Interviewer: What is the target?

Designer: A nucleoid-associated protein of the YbaB/EbfC family from Pseudonocardiaceae, possibly just one domain of it. The site is an exposed strand, the loops around it and a neighbouring helical surface.

Interviewer: The target's sequence is: MPAGDTLGDVDDLQRIWERVAAIEESAWSHDGRVSASVGARGELRALELDPRVYRDHDAEALAKSIVDTVAEASRNARRLVLDEITPLLPRNATGAETDLAFEPLLHHLDRGGQ

The starting design, a 63-residue minibinder, is: MKYIELTVEVEDDDDDEVQTVKVKIPFDEDEDGDDFDPELLKKLLNVVKVVIKFLFKRRKKKK

Structure prediction before any mutation:
Amino acid sequence: MPAGDTLGDVDDLQRIWERVAAIEESAWSHDGRVSASVGARGELRALELDPRVYRDHDAEALAKSIVDTVAEASRNARRLVLDEITPLLPRNATGAETDLAFEPLLHHLDRGGQ
Amino acid sequence: MKYIELTVEVEDDDDDEVQTVKVKIPFDEDEDGDDFDPELLKKLLNVVKVVIKFLFKRRKKKK
């Protein structure tokens, strides 16, 4: 049985909040030498680099690889957040309605450490 | 295998918000005899810091 029904209680919102706050997602660059981990807002949390990336690439190529990898990790995290909040939405919700529910939750995470 | 770990902090001039990022760089001295060059590492870290600062500022600017 799923914990928490579709909507409503403070307890359901707290469980969703706790799961969302725990989200950390990773992605890897195409060659696997750059790894990025992000939190629920897509904020960069950790970066792992193979030093040979710089030896074989100029600085611009390295910067693009990091940016692209972080962007992919951010998209992965966003998908997980949307999956967690989907039960809170009407069945006919559009992407815009999903984004409206998404922003207040992200704002709360941004301030979650007080 | 060894790695270098450091923490990069990025401050937002507009807010007192500080973002921290952990950076790990694994390396293996046996596989490449002169692969650990302090000057190369310094250049790599500088690029990483610039990119992290850039990404932090982009996150604040929503469209």

How do they meet?

Designer: The binder's second strand pairs with the target's strand from R45 to L49, and its helix lies against target residues including Y54, L62, I66 and V70. All structures and binding effects here are predictions, not measurements.

Interviewer: Take K to R at binder position 43. Good idea or bad idea for binding?

Designer: Neither, really. Predicted binding holds steady, so the edit is dropped. Both side chains are long and positive, and both rest against the target's Y54.

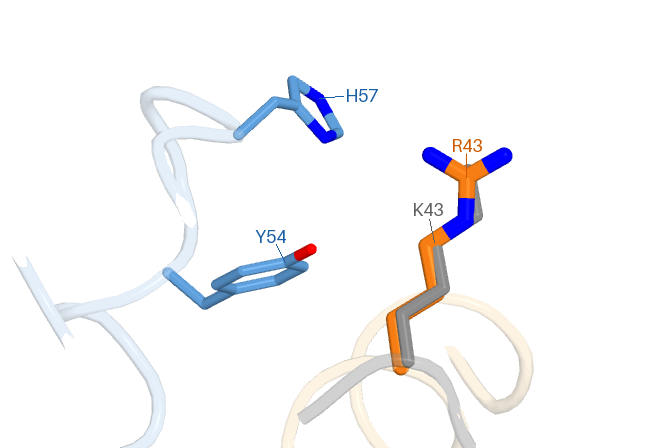
K to R at position 43 near the target's Y54 and H57, with the old side chain gray, the new one orange and target residues blue. Throughout, dashed lines are the polar contacts of just the one model drawn; the text goes by what most predictions agree on, which may be fewer bonds.

Interviewer: Does F to Y at position 27 make the binder less effective?

Designer: No, it is modelled as equally effective. This strand residue only grazes the target's P51, and tyrosine makes no lasting contact. The binder's F36 picks up P51 and its I52 reaches the target's L44, for no net benefit. Phenylalanine stays.

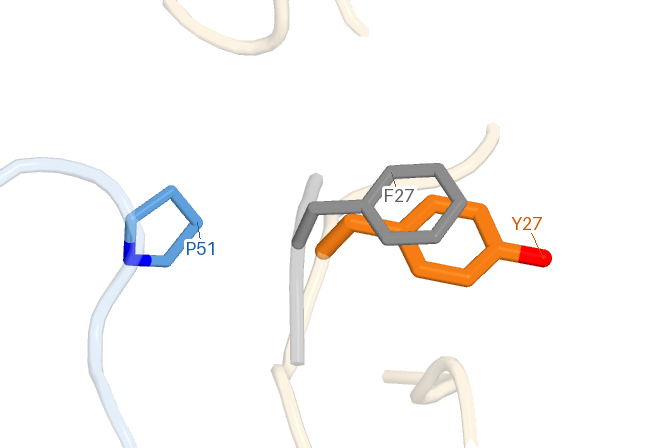
F to Y at position 27, with the target's P51.

Interviewer: Is P to V at position 26 expected to enhance affinity or reduce it?

Designer: Expected to enhance it. Proline leans on the target's E48 and L49, but has no backbone NH to donate. Valine keeps the E48 contact and forms a backbone hydrogen bond with L49, extending the strand pairing, which probably explains the gain. The binder's F27 also settles against the target's P51, while its L44 leaves the target's L49. This becomes the best design so far.

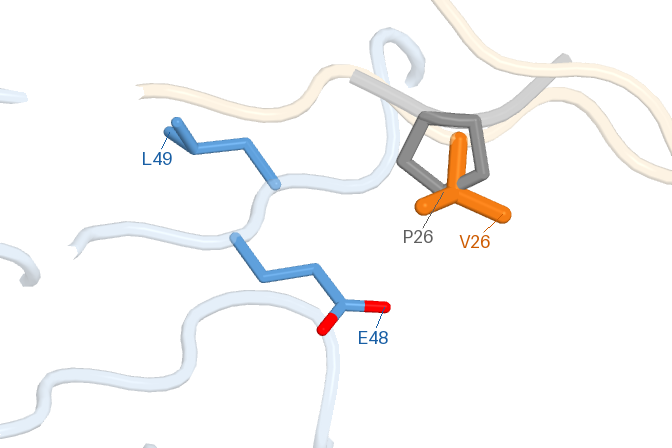
P to V at position 26, with the target's E48 and L49.

Interviewer: Do T to F at position 20 and V to L at position 26 together compromise binding, relative to the best design so far?

Designer: No, they match it in the predictions, and neither is kept. Both residues at position 20 merely brush the target's strand. Leucine at 26 gives up the target's E48 but keeps the backbone bond to L49, suggesting that the bond matters more.

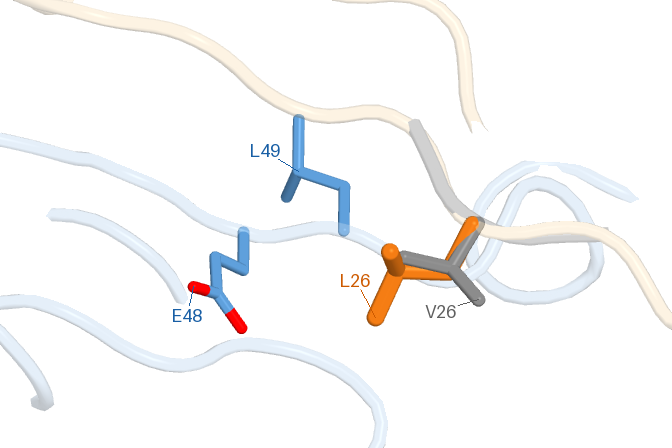
V to L at position 26, with the target's E48 and L49.

Interviewer: V to N at position 21: good idea or bad?

Designer: Bad idea; predicted binding drops sharply. Valine nestles against the target's L44, R45 and A46, whereas asparagine finds no stable contact. The binder shifts, and its K22 loses the backbone bonds to the target's R45 and L47. A nonpolar side chain here seems to hold the paired strands in place, so valine stays.

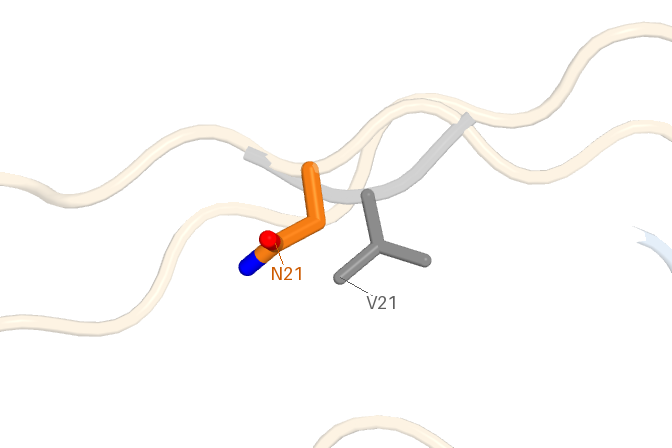
V to N at position 21, with the old binder laid onto the new pose and no target residue near enough to draw.

Interviewer: Do D to E at position 28 and F to L at position 56 make the binder less effective?

Designer: No, about equally effective by prediction, and both are set aside. At loop position 28, glutamate keeps aspartate's salt bridge to the target's R52, though it also approaches the negative D50. In the binder's helix, F56 only skims the target's L44, so leucine has little to lose by not reaching it.

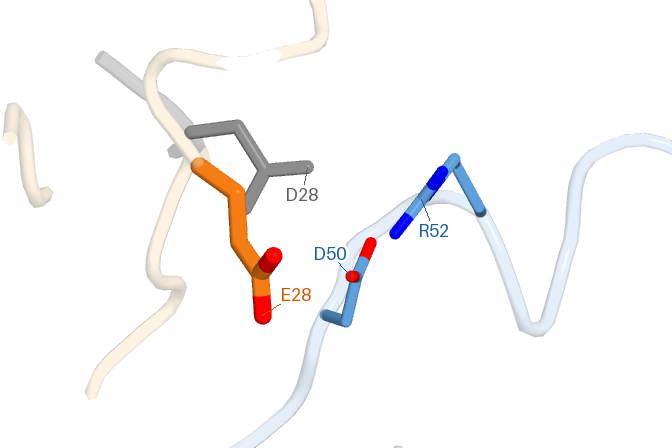
D to E at position 28, with the target's D50 and R52.

Interviewer: Is T to F at position 20, on its own, expected to enhance or reduce affinity?

Designer: Expected to do neither. Threonine lightly touches the target's L44 and R45, and phenylalanine just R45. The ring apparently finds nothing to fill, and threonine remains.

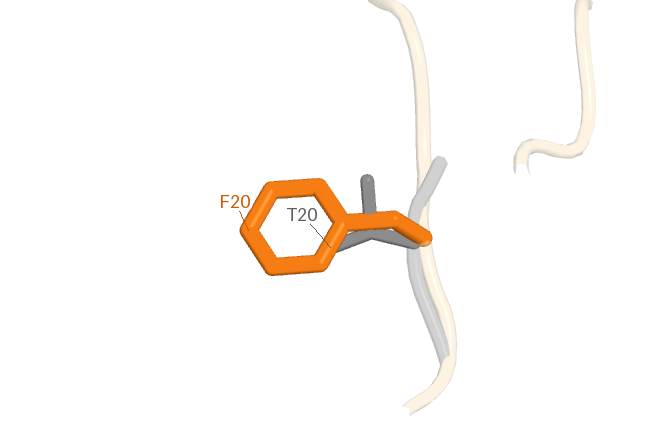
T to F at position 20, with no target residue near enough to draw.

Interviewer: Do F to I at position 36 and V to Y at position 48 compromise binding?

Designer: Yes, severely in the predictions, and both are rejected. Beforehand, F36 in the binder's loop covers the target's P51, and V48 in its helix meets the target's L49. Afterwards, the binder has no reliable placement. Tyrosine may be too bulky, or the ring at 36 may be missed; this trial cannot separate the two.

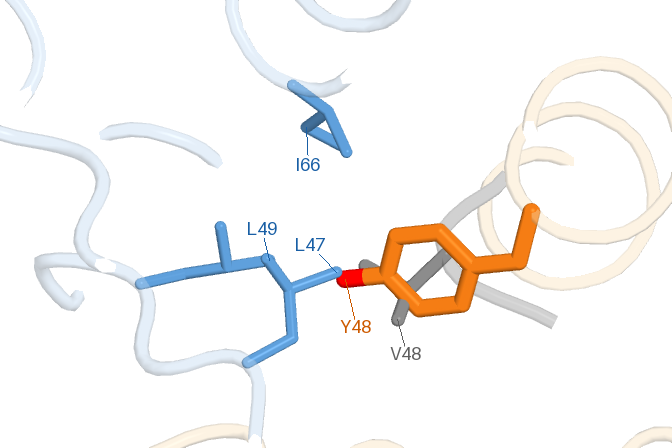
V to Y at position 48, with the target's L47, L49 and I66.

Interviewer: What about L to F at binder position 44, good idea or bad?

Designer: Neither; computed binding hardly moves. Leucine sits against the target's P51, Y54 and L62, and phenylalanine adds L49 and V53. But the binder's V21 loses the target's R45 and its I25 loses L49, which may offset the broader coverage. Leucine stays.

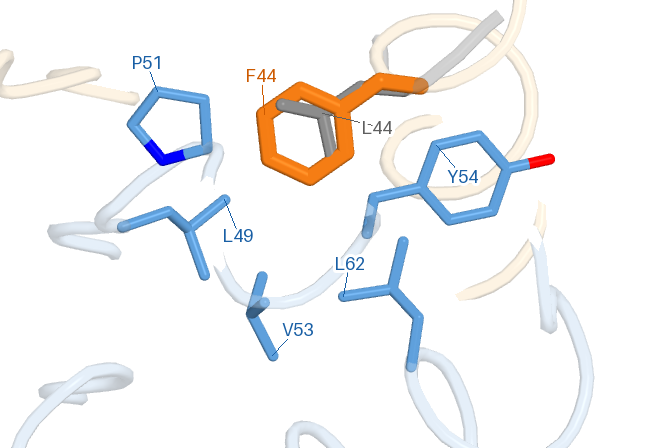
L to F at binder position 44, with the target's L49, P51, V53, Y54 and L62.

Interviewer: Do V to L at position 26 and E to D at position 31 leave the binder less effective?

Designer: No, they are predicted to work equally well, and are not adopted. Leucine again retains the backbone bond to the target's L49. At loop position 31, the shorter acid still forms a salt bridge with the target's R52.

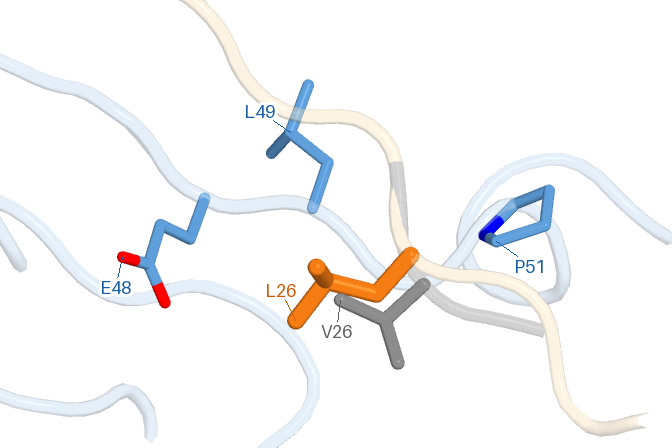
V to L at position 26, with the target's E48, L49 and P51.

Interviewer: Are K to T at position 22 and L to I at position 44 expected to raise affinity or lower it?

Designer: Expected to do neither, so both are dropped. Position 22 bonds to the target's R45 and L47 through its backbone, which threonine does just as lysine does. Isoleucine at 44 holds on to the target's P51 and Y54 but lets go of L62.

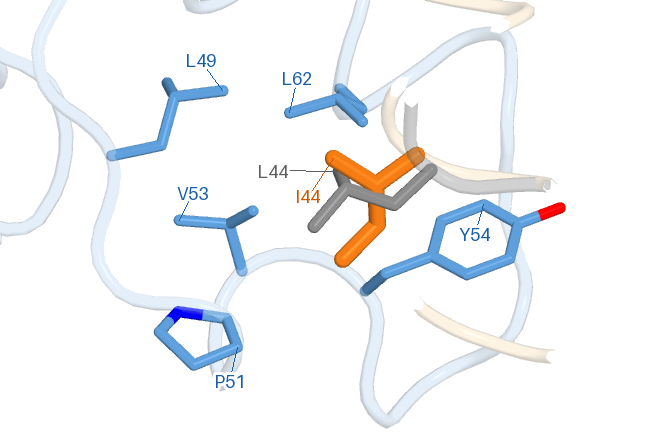
L to I at binder position 44, with the target's L49, P51, V53, Y54 and L62.

Interviewer: Does L to I at position 44 alone compromise binding?

Designer: No, it is predicted to match the best design so far, which stands. The contact with the target's L62 goes again, and the binder's V47 trades the target's Y54 for A63. With leucine, isoleucine and phenylalanine faring alike, this spot seems to accept varied hydrophobic shapes.

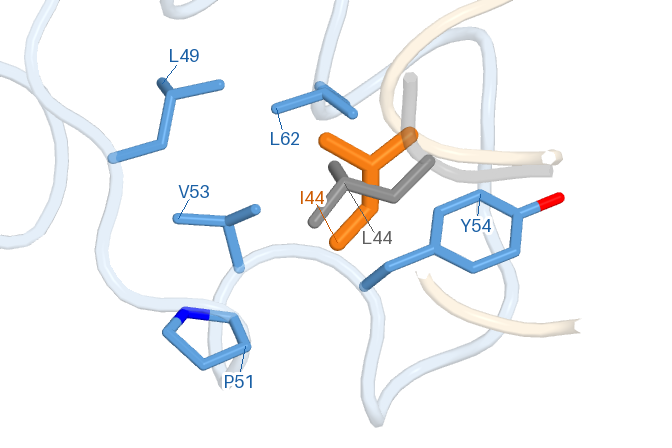
L to I alone at binder position 44, with the target's L49, P51, V53, Y54 and L62.

Interviewer: K to R at position 43 plus V to K at position 51: good idea or bad?

Designer: Bad idea; predicted binding falls steeply, with no convincing bound arrangement, and both are discarded. Arginine at 43, beside the target's Y54, is harmless alone in the earlier trial, so suspicion falls on position 51. Valine there fits against the target's A63 and I66, where lysine would likely bury a charge among nonpolar groups.

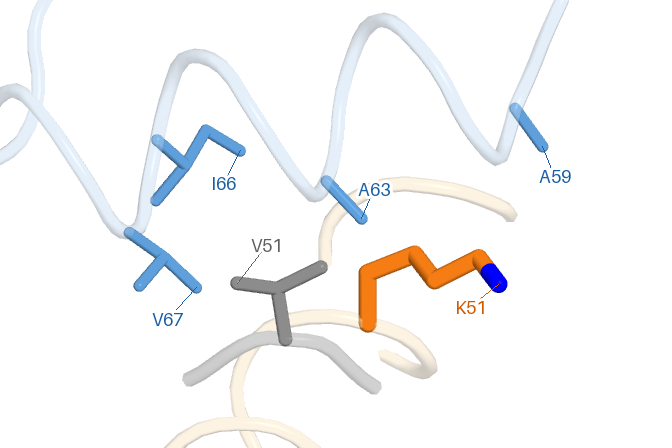
V to K at position 51, with the target's A59, A63, I66 and V67.

Interviewer: Does V to D at position 23 make the binder less effective?

Designer: Yes, far less effective by prediction, so valine stays. It only grazes the target's L47 and L49, yet with aspartate no dependable complex emerges. The contacts alone don't explain that. Aspartate suits strands poorly, and its charge may disturb the binder's fold or the nonpolar surface nearby.

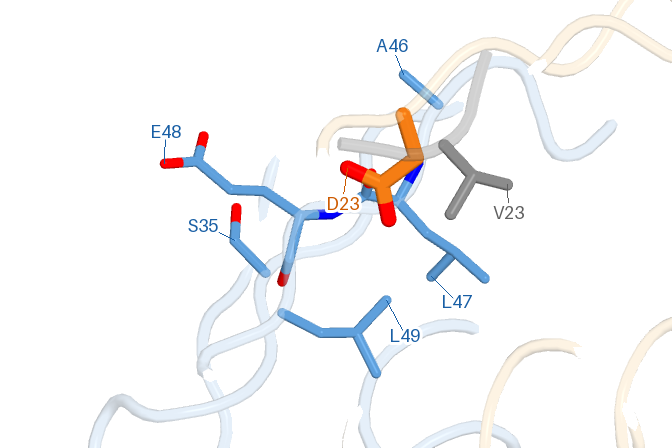
V to D at position 23, with the variant laid onto the earlier design's pose and the target's S35, A46, L47, E48 and L49 drawn.

Interviewer: Are V to A at position 51 and L to K at position 55 expected to enhance or reduce affinity?

Designer: Expected to reduce it greatly, and both are rejected. These helix residues cover the target's A63, I66, V67 and V70, and the variant has no credible bound position. Alanine removes nonpolar bulk and lysine brings charge to a greasy surface, so either could be responsible.

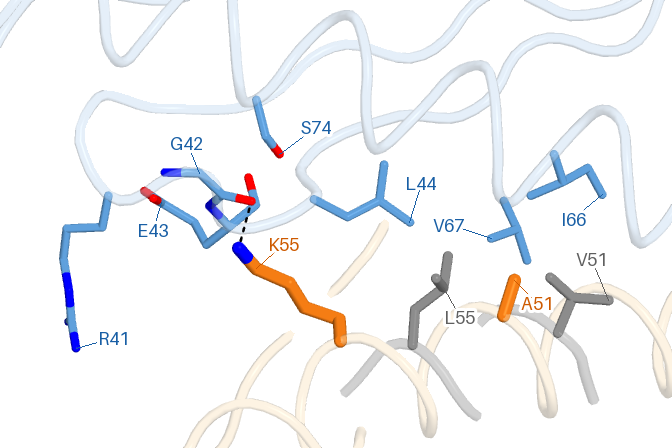
V to A at position 51 and L to K at position 55, with target residues including I66 and V67.

Interviewer: Does R to W at position 59 compromise binding, relative to the best design so far?

Designer: No, it's a predicted improvement. Arginine, late in the binder's helix, touches the target's E43 but sits near the like-charged R41. Tryptophan lies across R41, G42 and E43 and hydrogen-bonds to the R41 backbone. The binder's Q19 also gains a hydrogen bond to the backbone of the target's L44. Less repulsion and a closer fit probably both help. This is now the best design so far.

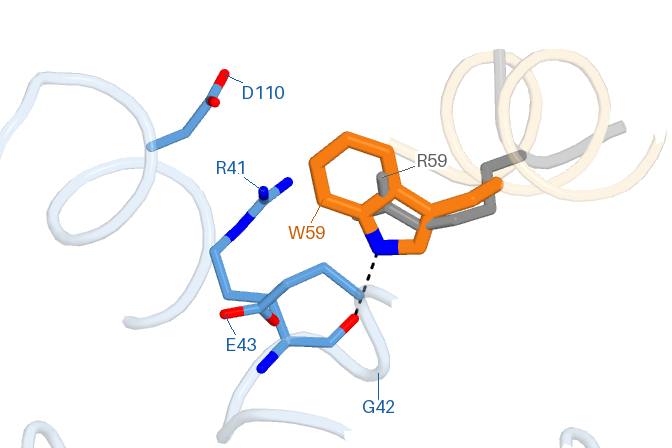
R to W at position 59, with the target's R41, G42, E43 and D110.

Interviewer: K to G at position 43 with K to N at position 63: good idea or bad?

Designer: Good idea; predicted affinity rises, and both carry forward. Glycine gives up most of lysine's contact with the target's Y54. At the binder's tip, asparagine removes a positive charge near the target's R41, but also a salt bridge to its D110. Relieving repulsion may help, though the contacts offer no clear explanation and neither edit can take the credit alone.

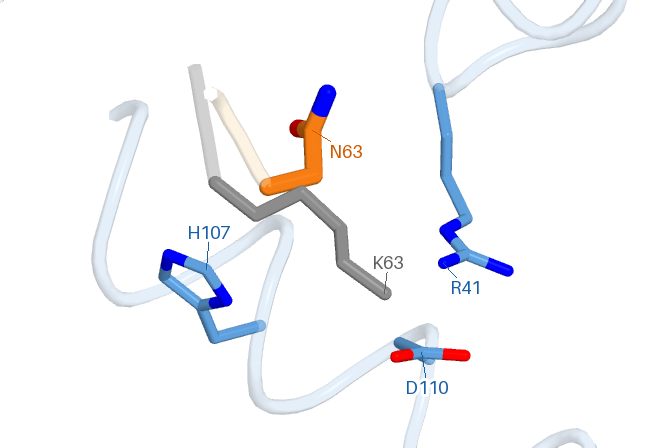
K to N at position 63, with the target's R41, H107 and D110.

Interviewer: Does P to D at position 38 make the binder less effective?

Designer: No, it is modelled as equally effective. Neither residue, early in the binder's helix, makes lasting contact with the target, and proline stays.

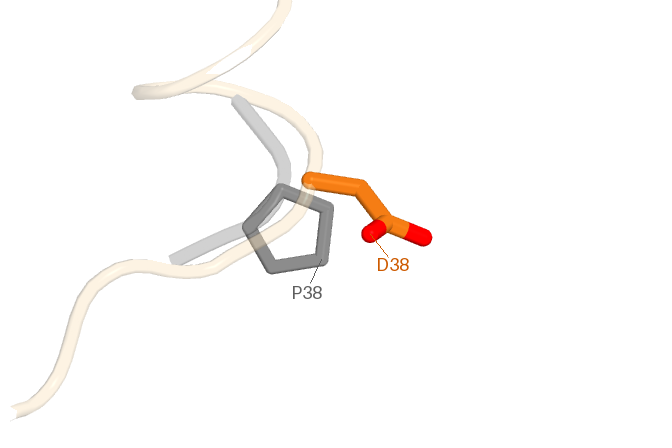
P to D at position 38, with no target residue near enough to draw.

Interviewer: Which design is best overall?

Designer: The one combining P to V at position 26, K to G at 43, R to W at 59 and K to N at 63. It is predicted to bind far better than the start, with a confidently modelled interface.

Its sequence is: MKYIELTVEVEDDDDDEVQTVKVKIVFDEDEDGDDFDPELLKGLLNVVKVVIKFLFKRWKKKN

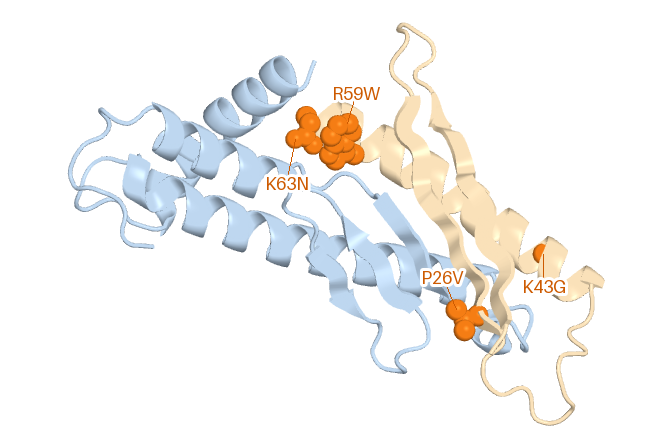
The final complex, with the target pale blue, the binder pale orange and side chains that differ from the start as orange spheres.

Interviewer: So what does this target want from a binder?

Designer: The predictions favor a strand that pairs with the target's R45 to L49 through the backbone of binder positions 22, 24 and 26, with valine or leucine rather than proline at 26, and small nonpolar side chains at 21 and 23.

They also favor a hydrophobic helix face, at binder positions 44, 47, 48, 51, 54 and 55, over the target's surface from L49 to V70. Position 44 accepts several shapes. Tryptophan at 59 suits the target's loop from R41 to E43, where positive charge near R41 seems unhelpful.

They disfavor asparagine at binder position 21, aspartate at 23 and, probably, lysine within the helix's hydrophobic face. Shrinking F36 while enlarging V48 also fares badly, and conservative swaps around the rim offer little.